# An antibody Fv against the EARP-interacting protein homolog

This site on the EARP-interacting protein homolog posed a problem of mixed chemistry. Its loops and strands placed oily side chains beside acids, lysines and amides, so a binder had to cover hydrophobic surface while finding partners for the polar groups it buried. Everything said here about binding, structures and outcomes alike, was computed rather than measured.

Target: MEDDAPVIYGLEFQARALTAQTAETDAIRFLVGTQSLKFDNQIHIIDFDDENNIINKNVLLHQAGEIWHIGASPADKAVLTTCYNKTSDSRVVSCAAVWRMPSDWETGSHESPDDTAHNPQILELLCHLDNSAHGNAACVLWEPMGDGKRVISLADNHALLWDLQESSTQAT

Starting Fv: VH: EVQLQQSGPELVKPGASVKMSCKASGYTLTLYIIHWNKQSHGKSLEWIGYINPLLDEAGYNHKFKGKATLTVDKSSSTAYMDVRTLTSEDSAVYYCGRSYNDAIAYWGQGTTLTVSS VL: DVLMTQTPLSLPVSLGDQASISCRSSQTLQYRDGEYLLEWYLQKPGQSPKLLIYKLSNRASGVPDRFSGSGSGTDFTLKISRVEAEDLGVYYCFQNLHEPPTFGGGTKLEIK

Backbone model:
Amino acid sequence: MEDDAPVIYGLEFQARALTAQTAETDAIRFLVGTQSLKFDNQIHIIDFDDENNIINKNVLLHQAGEIWHIGASPADKAVLTTCYNKTSDSRVVSCAAVWRMPSDWETGSHESPDDTAHNPQILELLCHLDNSAHGNAACVLWEPMGDGKRVISLADNHALLWDLQESSTQAT
Amino acid sequence: EVQLQQSGPELVKPGASVKMSCKASGYTLTLYIIHWNKQSHGKSLEWIGYINPLLDEAGYNHKFKGKATLTVDKSSSTAYMDVRTLTSEDSAVYYCGRSYNDAIAYWGQGTTLTVSS
Amino acid sequence: DVLMTQTPLSLPVSLGDQASISCRSSQTLQYRDGEYLLEWYLQKPGQSPKLLIYKLSNRASGVPDRFSGSGSGTDFTLKISRVEAEDLGVYYCFQNLHEPPTFGGGTKLEIK
């Protein structure tokens, strides 16, 4: 039977960052990061409703730069990491940060008719994973099955172990 | 409705500094980048730099490094540009603008700066 | 810095005519996957610039479909299929790929 035909989700912008949001237990949820825009990139939250074979989406702005890697906290479904490129002083700099999704991202906002076709929501920056002394950030992985307090990042030829403080607002 | 309200005209003497403002309303300041542009009378525009209000980070056109400083006050939803060591070459209209898809989709009304002895 | 050269400097037209404005960059504006970081702005007399086109060919919100952008490599064109009085002013192209971003010198669209 061909009832398993692919469900297609199209993006306006190219994306190469993808992860599952495993801390979400009530939905089949994926996070996709775009990289077609120099600053105003997006995180797409994709929920698959497999009973009705449909995709529901929401969009968060990631205006820090091009997203090359995205990771989801195993302990907090509102917390994610990105590795992203930004342009600074005629150079591209690869950075990493921890973010919190806003609590009302699913309900959307009262979008004005004179705004864009998007319904953008606010990401909160929790902390930087400062890789400036070690090279360009490539990826960030969360401790598997962990409590959301430890991540490891790669920066060029270095692996950096980070302990996140309470609420993920400080990393050492 | 998105609005960028800029501060009023400035008449200043050479060697002084000026700080002009850009108050954002109709959206949350931290969602988008703020750009600043200069337009000398009868001329094209020059891009000065940007500020990312979420990260409190700025980037500058090399021609304006050391000349312009971009800051933001999140609590008042206001971006600022400080222009130092003024000369007659700094006389221009200065625009702030809010990004959308990397483009400058919303523009303030401009602040006219006149540097005259 | 990337030089953006616009032609013509002045473009007199009759209302209802098609208008075509050229912009040439000193370096390619091609970004990832065939996308171009080229924008068009209109500045009417006494007003701030307004965004018309971004990423080569995408019309900004509220921009009529008589405006279209095209091009590749280093050569870009803005077309207005039927000029209306509200379209008069100075048109600027803008590259946002190479640091620093740079504007063209402008093309004045005027009657006659």
């Amino acid at each position: 039977m061909e009832d398993d035909a692919p469900v297609i989700y199209g993006l306006e912008f190219q994306a190469r960052a993808l992860t599952a949001q495993t801390a979400e237990t009530d939905a089949i949820r994926f996070l996709v990061g775009t990289q077609s825009l120099k600053f105003d990139n997006q995180i797409h939250i994709i929920d698959f409703d497999d009973e009705n074979n449909i995709i529901n989406k929401n969009v968060l702005l990631h205006q820090a730069g091009e997203i090359w890697h995205i990771g989801a906290s195993p302990a907090d479904k509102a917390v994610l990491t990105t590795c992203y490129n930004k342009t600074s002083d005629s150079r591209v700099v690869s950075c990493a940060a921890v973010w919190r999704m806003p609590s009302d991202w699913e309900t959307g906002s009262h979008e004005s008719p004179d705004d864009t076709a998007h319904n953008p929501q606010i990401l909160e920056l929790l902390c930087h994973l400062d890789n400036s002394a070690h090279g360009n950030a490539a990826c960030v992985l969360w401790e598997p099955m962990g409590d959301g307090k430890r991540v490891i990042s790669l920066a060029d030829n270095h692996a950096l172990l980070w302990d996140l403080q309470e609420s993920s607002t400080q990393a050492t | 409705e998105v609005q960028l309200q800029q501060s009023g005209p400035e008449l200043v003497k050479p060697g002084a500094s000026v700080k002009m403002s850009c108050k954002a309303s109709g959206y949350t300041l931290t969602l988008y980048i703020i750009h600043w542009n200069k337009q000398s009378h009868g001329k094209s525009l020059e891009w000065i730099g940007y500020i990312n209000p979420l990260l409190d980070e700025a980037g500058y056109n090399h021609k304006f490094k050391g000349k312009a400083t971009l800051t933001v006050d999140k609590s008042s939803s206001t971006a600022y540009m400080d222009v130092r060591t003024l000369t007659s070459e700094d006389s221009a209209v200065y625009y702030c603008g809010r990004s959308y898809n990397d483009a400058i989709a919303y523009w303030g009304q401009g602040t006219t700066l006149t540097v005259s002895s | 810095d990337v030089l953006m050269t616009q032609t013509p400097l002045s473009l007199p037209v009759s209302l209802g005519d098609q208008a075509s404005i050229s912009c040439r960059s000193s370096q390619t504006l091609q970004y990832r996957d065939g996308e171009y970081l080229l924008e068009w702005y209109l500045q009417k007399p006494g007003q701030s610039p307004k965004l018309l086109i971004y990423k080569l060919s995408n019309r900004a919100s509220g921009v009529p479909d008589r405006f279209s952008g095209s091009g590749s490599g280093t050569d870009f064109t803005l077309k207005i299929s039927r000029v209306e009085a509200e379209d008069l002013g100075v048109y600027y192209c803008f590259q946002n790929l190479h640091e620093p971003p740079t504007f063209g010198g402008g093309t004045k669209l005027e009657i006659k």

Numbering is sequential along each chain, not by an antibody scheme. Each round applied two mutations to the parent sequence, the best design up to then.

## Light-chain CDR1 and the heavy-chain loops

Round 1 combined light-chain R32L and L97F and ranked level with the parent sequence, which stayed. Light-chain Arg32 had formed a salt bridge with the target's Glu66, whereas leucine lay against the target's Ser36. The new phenylalanine found no lasting partner. In this pairing, the salt bridge appeared dispensable.

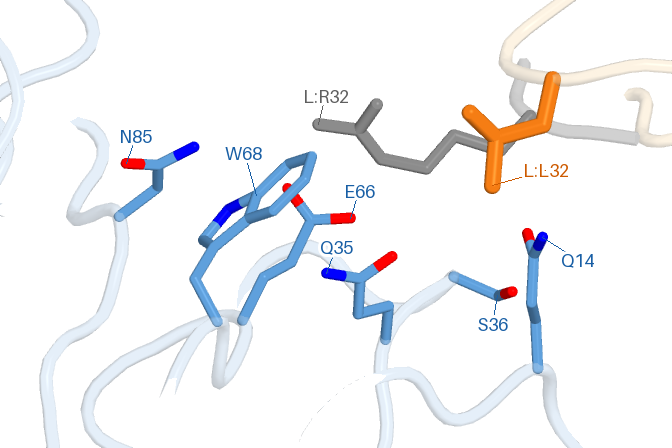
Light-chain R32L near target Ser36 and Glu66, with the old side chain gray, the new one orange and target residues blue. The close-ups each come from a single predicted structure, whose polar contacts are dashed; the text follows the consensus of the predictions, so the two can differ.

In round 2, heavy-chain L54K with light-chain Y31L scored far below the parent sequence. The original leucine had rested on the target's Gln63 and Trp99, and the tyrosine had hydrogen-bonded to its Glu66. The variant could not be placed reliably, so the cost of adding a charge could not be separated from that of removing a ring.

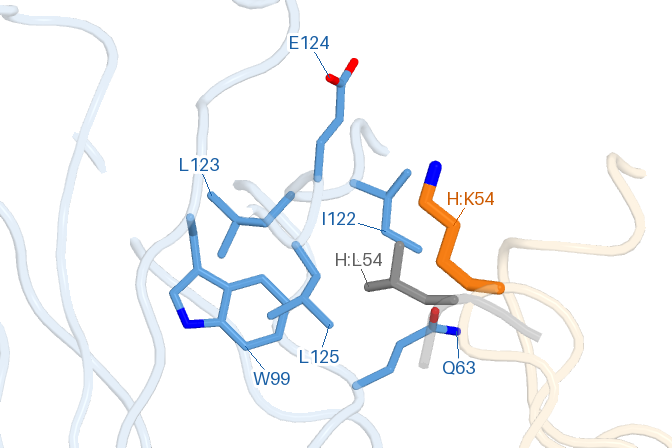
Heavy-chain L54K with target Gln63, Trp99, Ile122 and Leu123.

Round 3 tried heavy-chain I33Y and light-chain E35S, a pair expected to reduce affinity. Like isoleucine, the tyrosine touched the target's Phe39, and it added a hydrogen bond to the Gln63 backbone. However, heavy-chain Asn52 lost its own bond to that glutamine, perhaps because the ring crowded it. Light-chain position 35 made no persistent contact before or after.

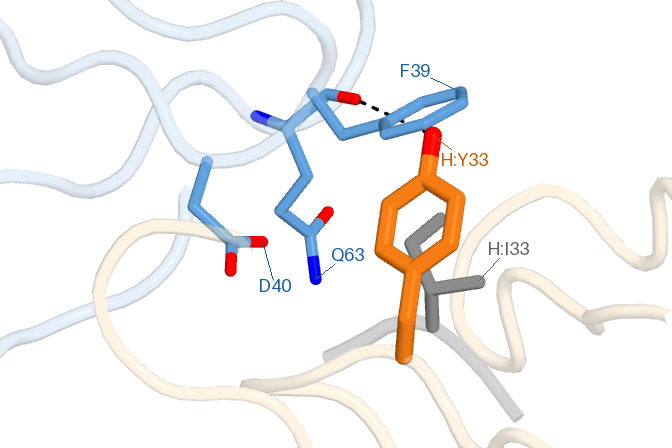
Heavy-chain I33Y beside target Phe39, Asp40 and Gln63.

Heavy-chain S99A and D102G, in round 4, ranked far worse. Heavy-chain Ser99 had hydrogen-bonded to the target's Asp40, while heavy-chain Asp102 had bonded to the target backbone at Lys38, Phe39 and Asp40. A carboxylate can gather several backbone NH groups in a loop, and neither replacement had a polar side chain. No dependable binding geometry emerged.

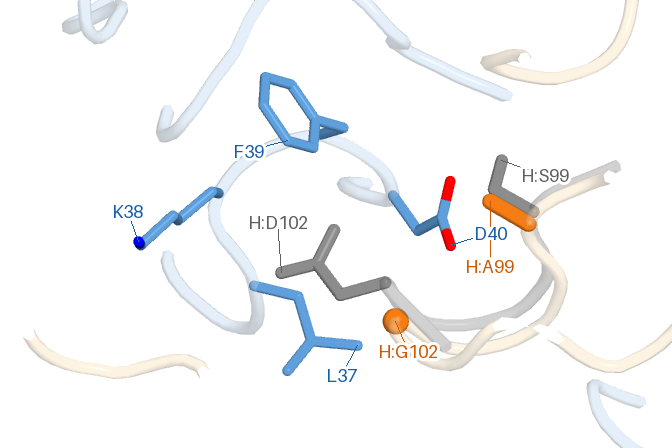
Heavy-chain D102G and S99A beside target Leu37, Lys38, Phe39 and Asp40.

Round 5 paired heavy-chain L54Q with light-chain Y31F and was expected to enhance affinity, so both entered the parent sequence. The glutamine exchanged leucine's contacts for packing on the target's Ile122 and a hydrogen bond to its Leu123 backbone. The phenylalanine gave up the hydrogen bond to the target's Glu66 but lay against that residue and Ser36. Together with round 2, this suggested a neutral amide and a retained ring suited these spots, though neither was tested alone.

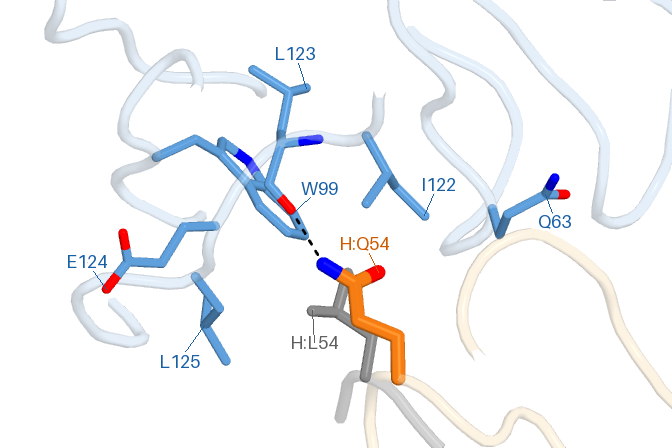
Heavy-chain L54Q with target Gln63, Trp99, Ile122 and Leu123.

## Around the target's Phe39

In round 6, heavy-chain I33V and light-chain H98S scored below the parent sequence. Valine kept the contact with the target's Phe39 and gained a backbone hydrogen bond to its Gln63, while the serine only grazed the target's Ser90. Heavy-chain Tyr32 lost contact with the target's Pro120, but the contacts offered no clear explanation.

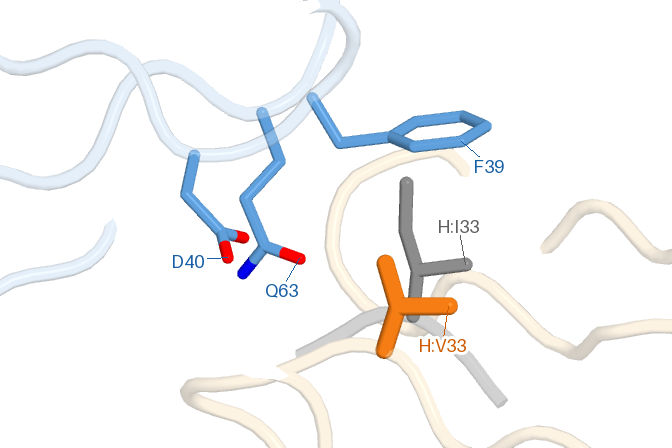
Heavy-chain I33V near target Phe39, Asp40 and Gln63.

Round 7 introduced heavy-chain Y50W and light-chain Y54F, leaving predicted affinity about the same. Tryptophan stayed on the target's Phe39 and also reached Ser88. Removing the hydroxyl from the light-chain framework tyrosine cost a hydrogen bond to the target's Glu12. The effects may have cancelled or both been small, and neither mutation was kept.

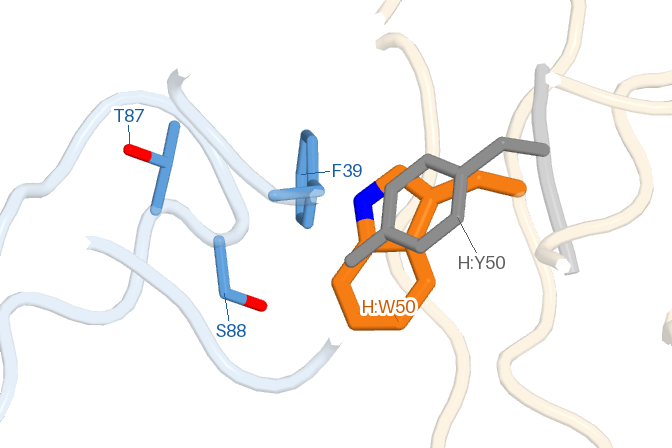
Heavy-chain Y50W with target Phe39, Thr87 and Ser88.

Heavy-chain E57L and D102E, in round 8, ranked worse. Leucine still touched the target's Lys86 but could not form glutamate's salt bridge. Heavy-chain Glu102 kept hydrogen bonds to the target backbone at Phe39 and Asp40 but lost the one at Lys38. The extra methylene may have carried the carboxylate past its best position, although the missing salt bridge could equally account for the decline.

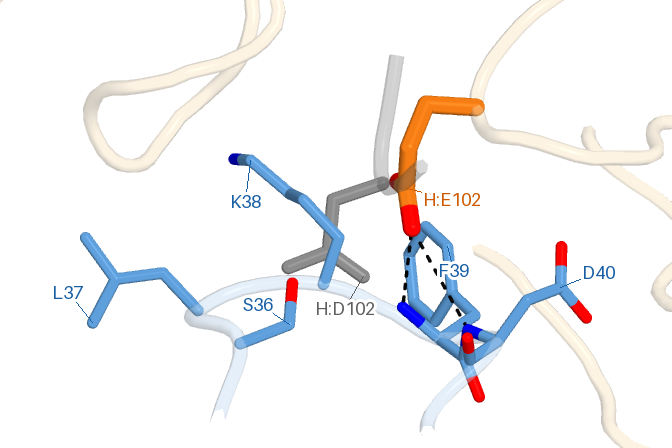
Heavy-chain D102E beside target Leu37, Lys38, Phe39 and Asp40.

Round 9 put heavy-chain Y50W with light-chain L37F and ranked alongside the parent sequence, which was retained. The tryptophan again met the target's Phe39, and the light-chain side chain switched from the target's Lys38 to its Leu37. Two neutral results suggested that heavy-chain position 50 tolerated either aromatic ring.

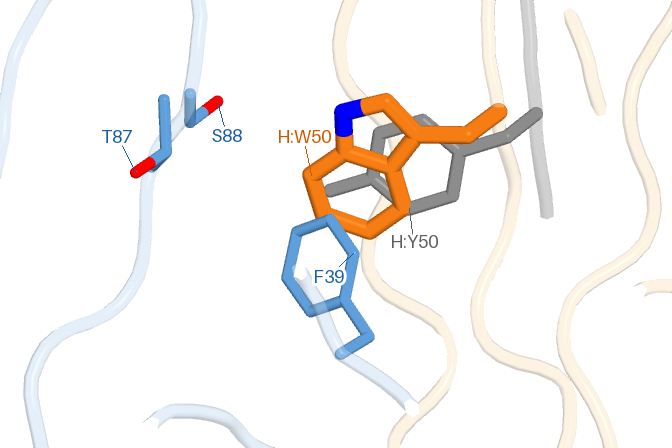
Heavy-chain Y50W near target Phe39, Thr87 and Ser88.

With heavy-chain I33H and D102R, round 10 scored far below the parent sequence. No trustworthy complex was predicted, so the new contacts were unknown. Histidine put a polar ring where isoleucine had met the target's Phe39. Arginine might seem a natural partner for the target's Asp40, but it could not accept backbone hydrogen bonds as aspartate presumably had.

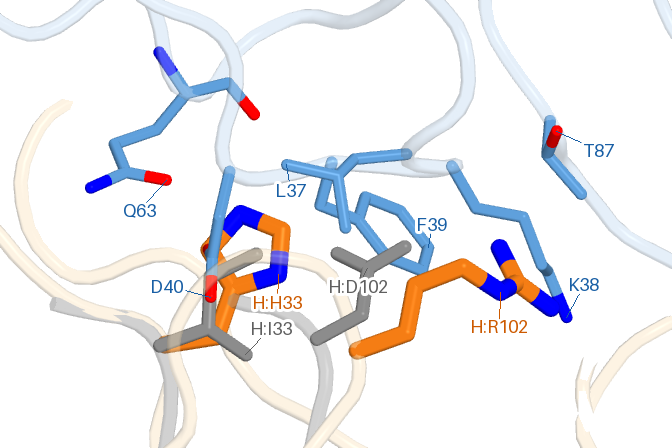
Heavy-chain D102R and I33H, overlaid on the earlier design's pose, with target Lys38, Phe39, Asp40 and Gln63.

## The target's Lys86 to Ser90 stretch and Trp99

Round 11 tested heavy-chain E57R and light-chain F31W, which were expected to reduce affinity sharply. Arginine put a positive charge where glutamate had paired with the target's Lys86, and tryptophan enlarged the ring lying on the target's Ser36 and Glu66. Repulsion and crowding were both plausible, but the placement was too uncertain to tell.

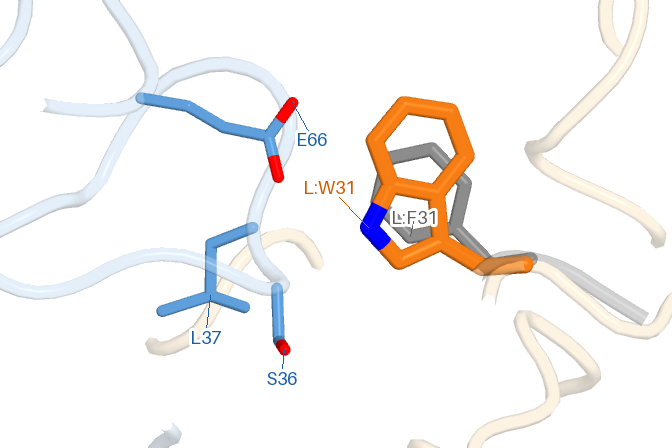
Light-chain F31W, overlaid on the earlier design's pose, with target Ser36, Leu37 and Glu66.

In round 12, heavy-chain L55V and S99N ranked better and were carried forward. Leucine had touched the target's Ala64, whereas valine met its Trp99, a good hydrophobic partner. Asparagine preserved serine's hydrogen bond to the target's Asp40. The Fv also shifted, bringing heavy-chain Tyr27 onto the target's Asn119 and letting heavy-chain Tyr32 bond to the target's Pro120 backbone. The gain may have come from this resettling as much as from either side chain.

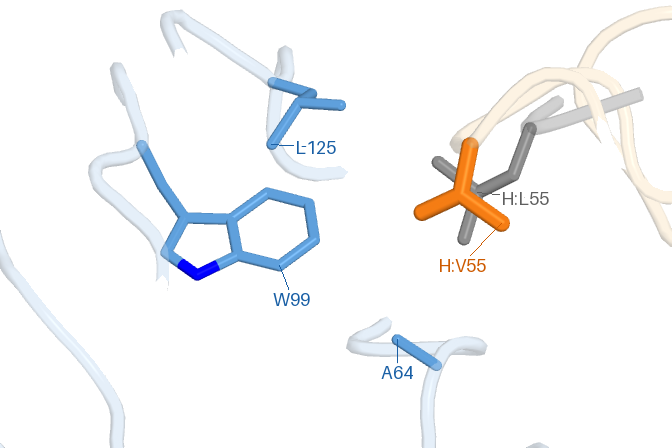
Heavy-chain L55V with target Ala64, Trp99 and Leu125.

Light-chain F31A and E99L, in round 13, scored far below the new parent sequence. The phenylalanine had by then spanned the target's Ser36, Lys38, Glu66 and Thr87, but alanine touched only its Leu37. Leucine removed a like-charge approach to the target's Asp89 and rested on that residue. The Fv moved, and the lost ring surface probably outweighed any electrostatic relief.

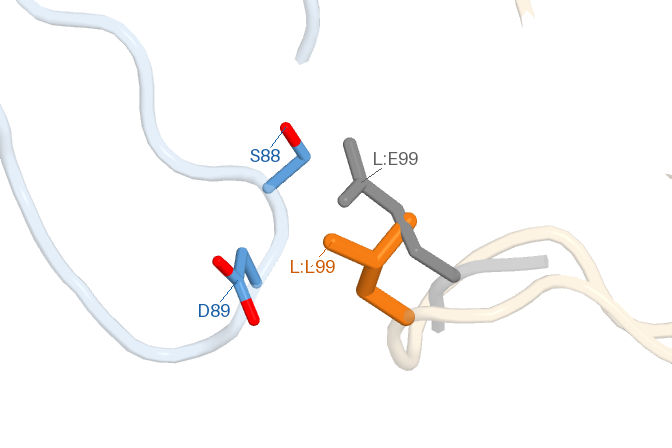
Light-chain E99L beside target Ser88 and Asp89.

## Heavy-chain CDR1 and the CDR3 loops

Round 14 brought heavy-chain L31K and Y100V, which scored above the parent sequence and were adopted. Lysine retained leucine's backbone hydrogen bond to the target's Gln63 and its packing on Ile122, which lysine's hydrocarbon stem can supply. Tyrosine had covered the target's His118 and Pro120, while valine merely brushed its Asp40. Heavy-chain Tyr32 now packed on that proline, and heavy-chain Ile33 and Tyr50 regained the target's Phe39. Removing bulk may have let these neighbours settle.

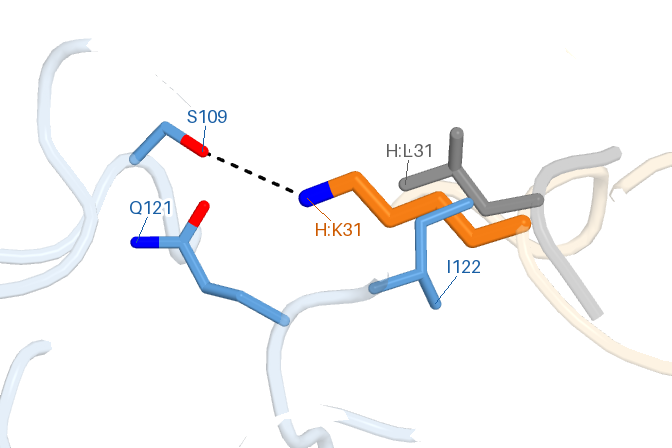
Heavy-chain L31K near target Ser109, Gln121 and Ile122.

In round 15, heavy-chain V100K with light-chain E99Y ranked far worse. Lysine, like valine, scarcely reached the target's Asp40. Tyrosine spread across the target's Ser88, Asp89 and Ser90 but lost glutamate's hydrogen bond to Ser88. The Fv shifted, and heavy-chain Tyr27 and Tyr32 lost their packing on the target's Asn119, so the local gains may have been paid for elsewhere.

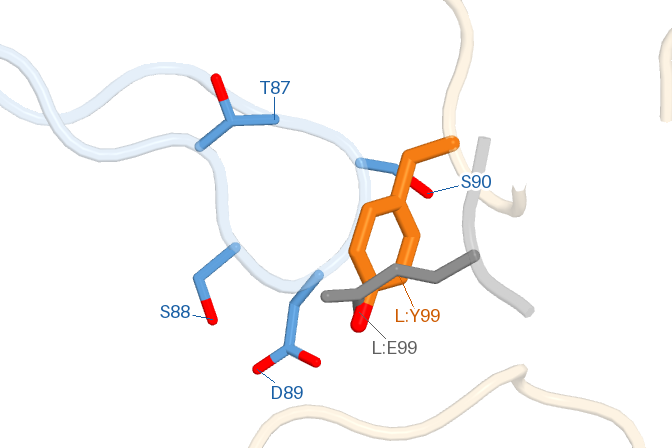
Light-chain E99Y with target Thr87, Ser88, Asp89 and Ser90.

Heavy-chain Y32L and light-chain K55R, in round 16, left the ranking about unchanged and were not kept. The tyrosine had touched the target's Leu61, Asn119 and Pro120 and bonded to the backbone of the latter two; leucine met only its Ile122. Arginine traded lysine's bond to the target's Ser36 backbone for a salt bridge with Glu12 and packing on Phe13. Heavy-chain Arg98 also paired with the target's Glu111, so new charge pairs may have offset the loss.

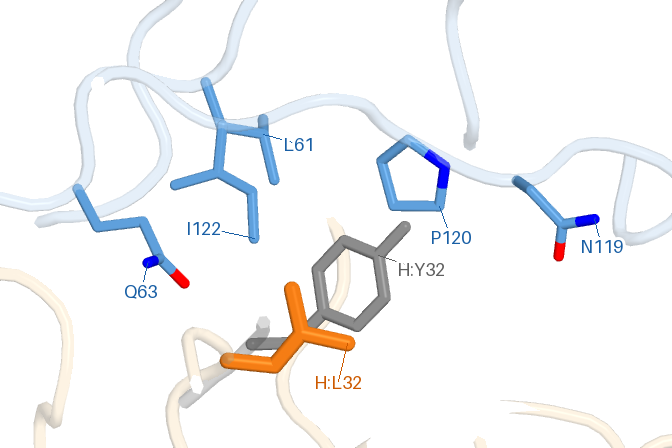
Heavy-chain Y32L among target Leu61, Asn119, Pro120 and Ile122.

Round 17 combined heavy-chain Y32H with light-chain L97E and was expected to reduce affinity. Histidine touched the target's Pro120 and Ile122 but made neither of tyrosine's backbone bonds. The glutamate kept only leucine's main-chain bond to the target's Lys38 and formed no salt bridge. Unlike in round 16, little seemed to compensate for the missing tyrosine.

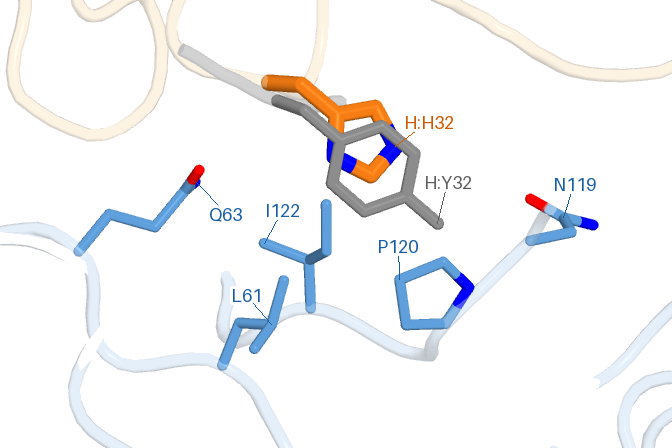
Heavy-chain Y32H among target Leu61, Asn119, Pro120 and Ile122.

## What the predictions favor at this site

The best design was that of round 14, carrying heavy-chain L31K, L54Q, L55V, S99N and Y100V and light-chain Y31F. It ranked far better than the start, with a confidently predicted interface.

Final Fv: VH: EVQLQQSGPELVKPGASVKMSCKASGYTLTKYIIHWNKQSHGKSLEWIGYINPQVDEAGYNHKFKGKATLTVDKSSSTAYMDVRTLTSEDSAVYYCGRNVNDAIAYWGQGTTLTVSS VL: DVLMTQTPLSLPVSLGDQASISCRSSQTLQFRDGEYLLEWYLQKPGQSPKLLIYKLSNRASGVPDRFSGSGSGTDFTLKISRVEAEDLGVYYCFQNLHEPPTFGGGTKLEIK

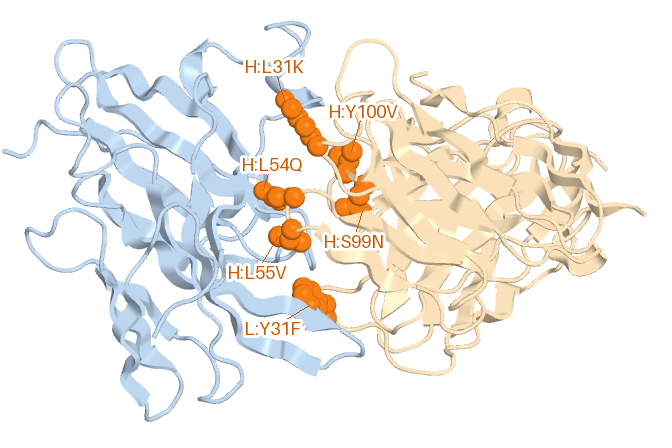
The whole final complex, with the target pale blue, the binder pale orange and side chains that differ from the start as orange spheres.

Because mutations came in pairs, preferences at single positions remained inferences. The predictions favored a short acid, heavy-chain Asp102, against the target's Lys38 to Asp40 backbone, despite the like charge nearby. The target's Phe39 suited heavy-chain Ile33 and an aromatic at heavy-chain position 50. Around the target's Gln63 and Trp99, the favored partners were a neutral amide, heavy-chain Gln54, and a compact hydrophobe, heavy-chain Val55.

On the flanks, the predictions favored heavy-chain Glu57 facing the target's Lys86, light-chain Phe31 over its Ser36 and Glu66, and light-chain Glu99 at its Ser88. Heavy-chain Tyr32 bonded to the target's Asn119 and Pro120 backbone, though one variant held level without it. Heavy-chain Lys31 and a small residue at heavy-chain position 100 were favored together.

The changes to avoid, on these predictions, were replacing heavy-chain Asp102, Ile33 or Glu57 or light-chain Glu99, and putting leucine, alanine or tryptophan at light-chain position 31. Every variant that added a positive charge at heavy-chain position 54, 57, 100 or 102 also ranked far worse.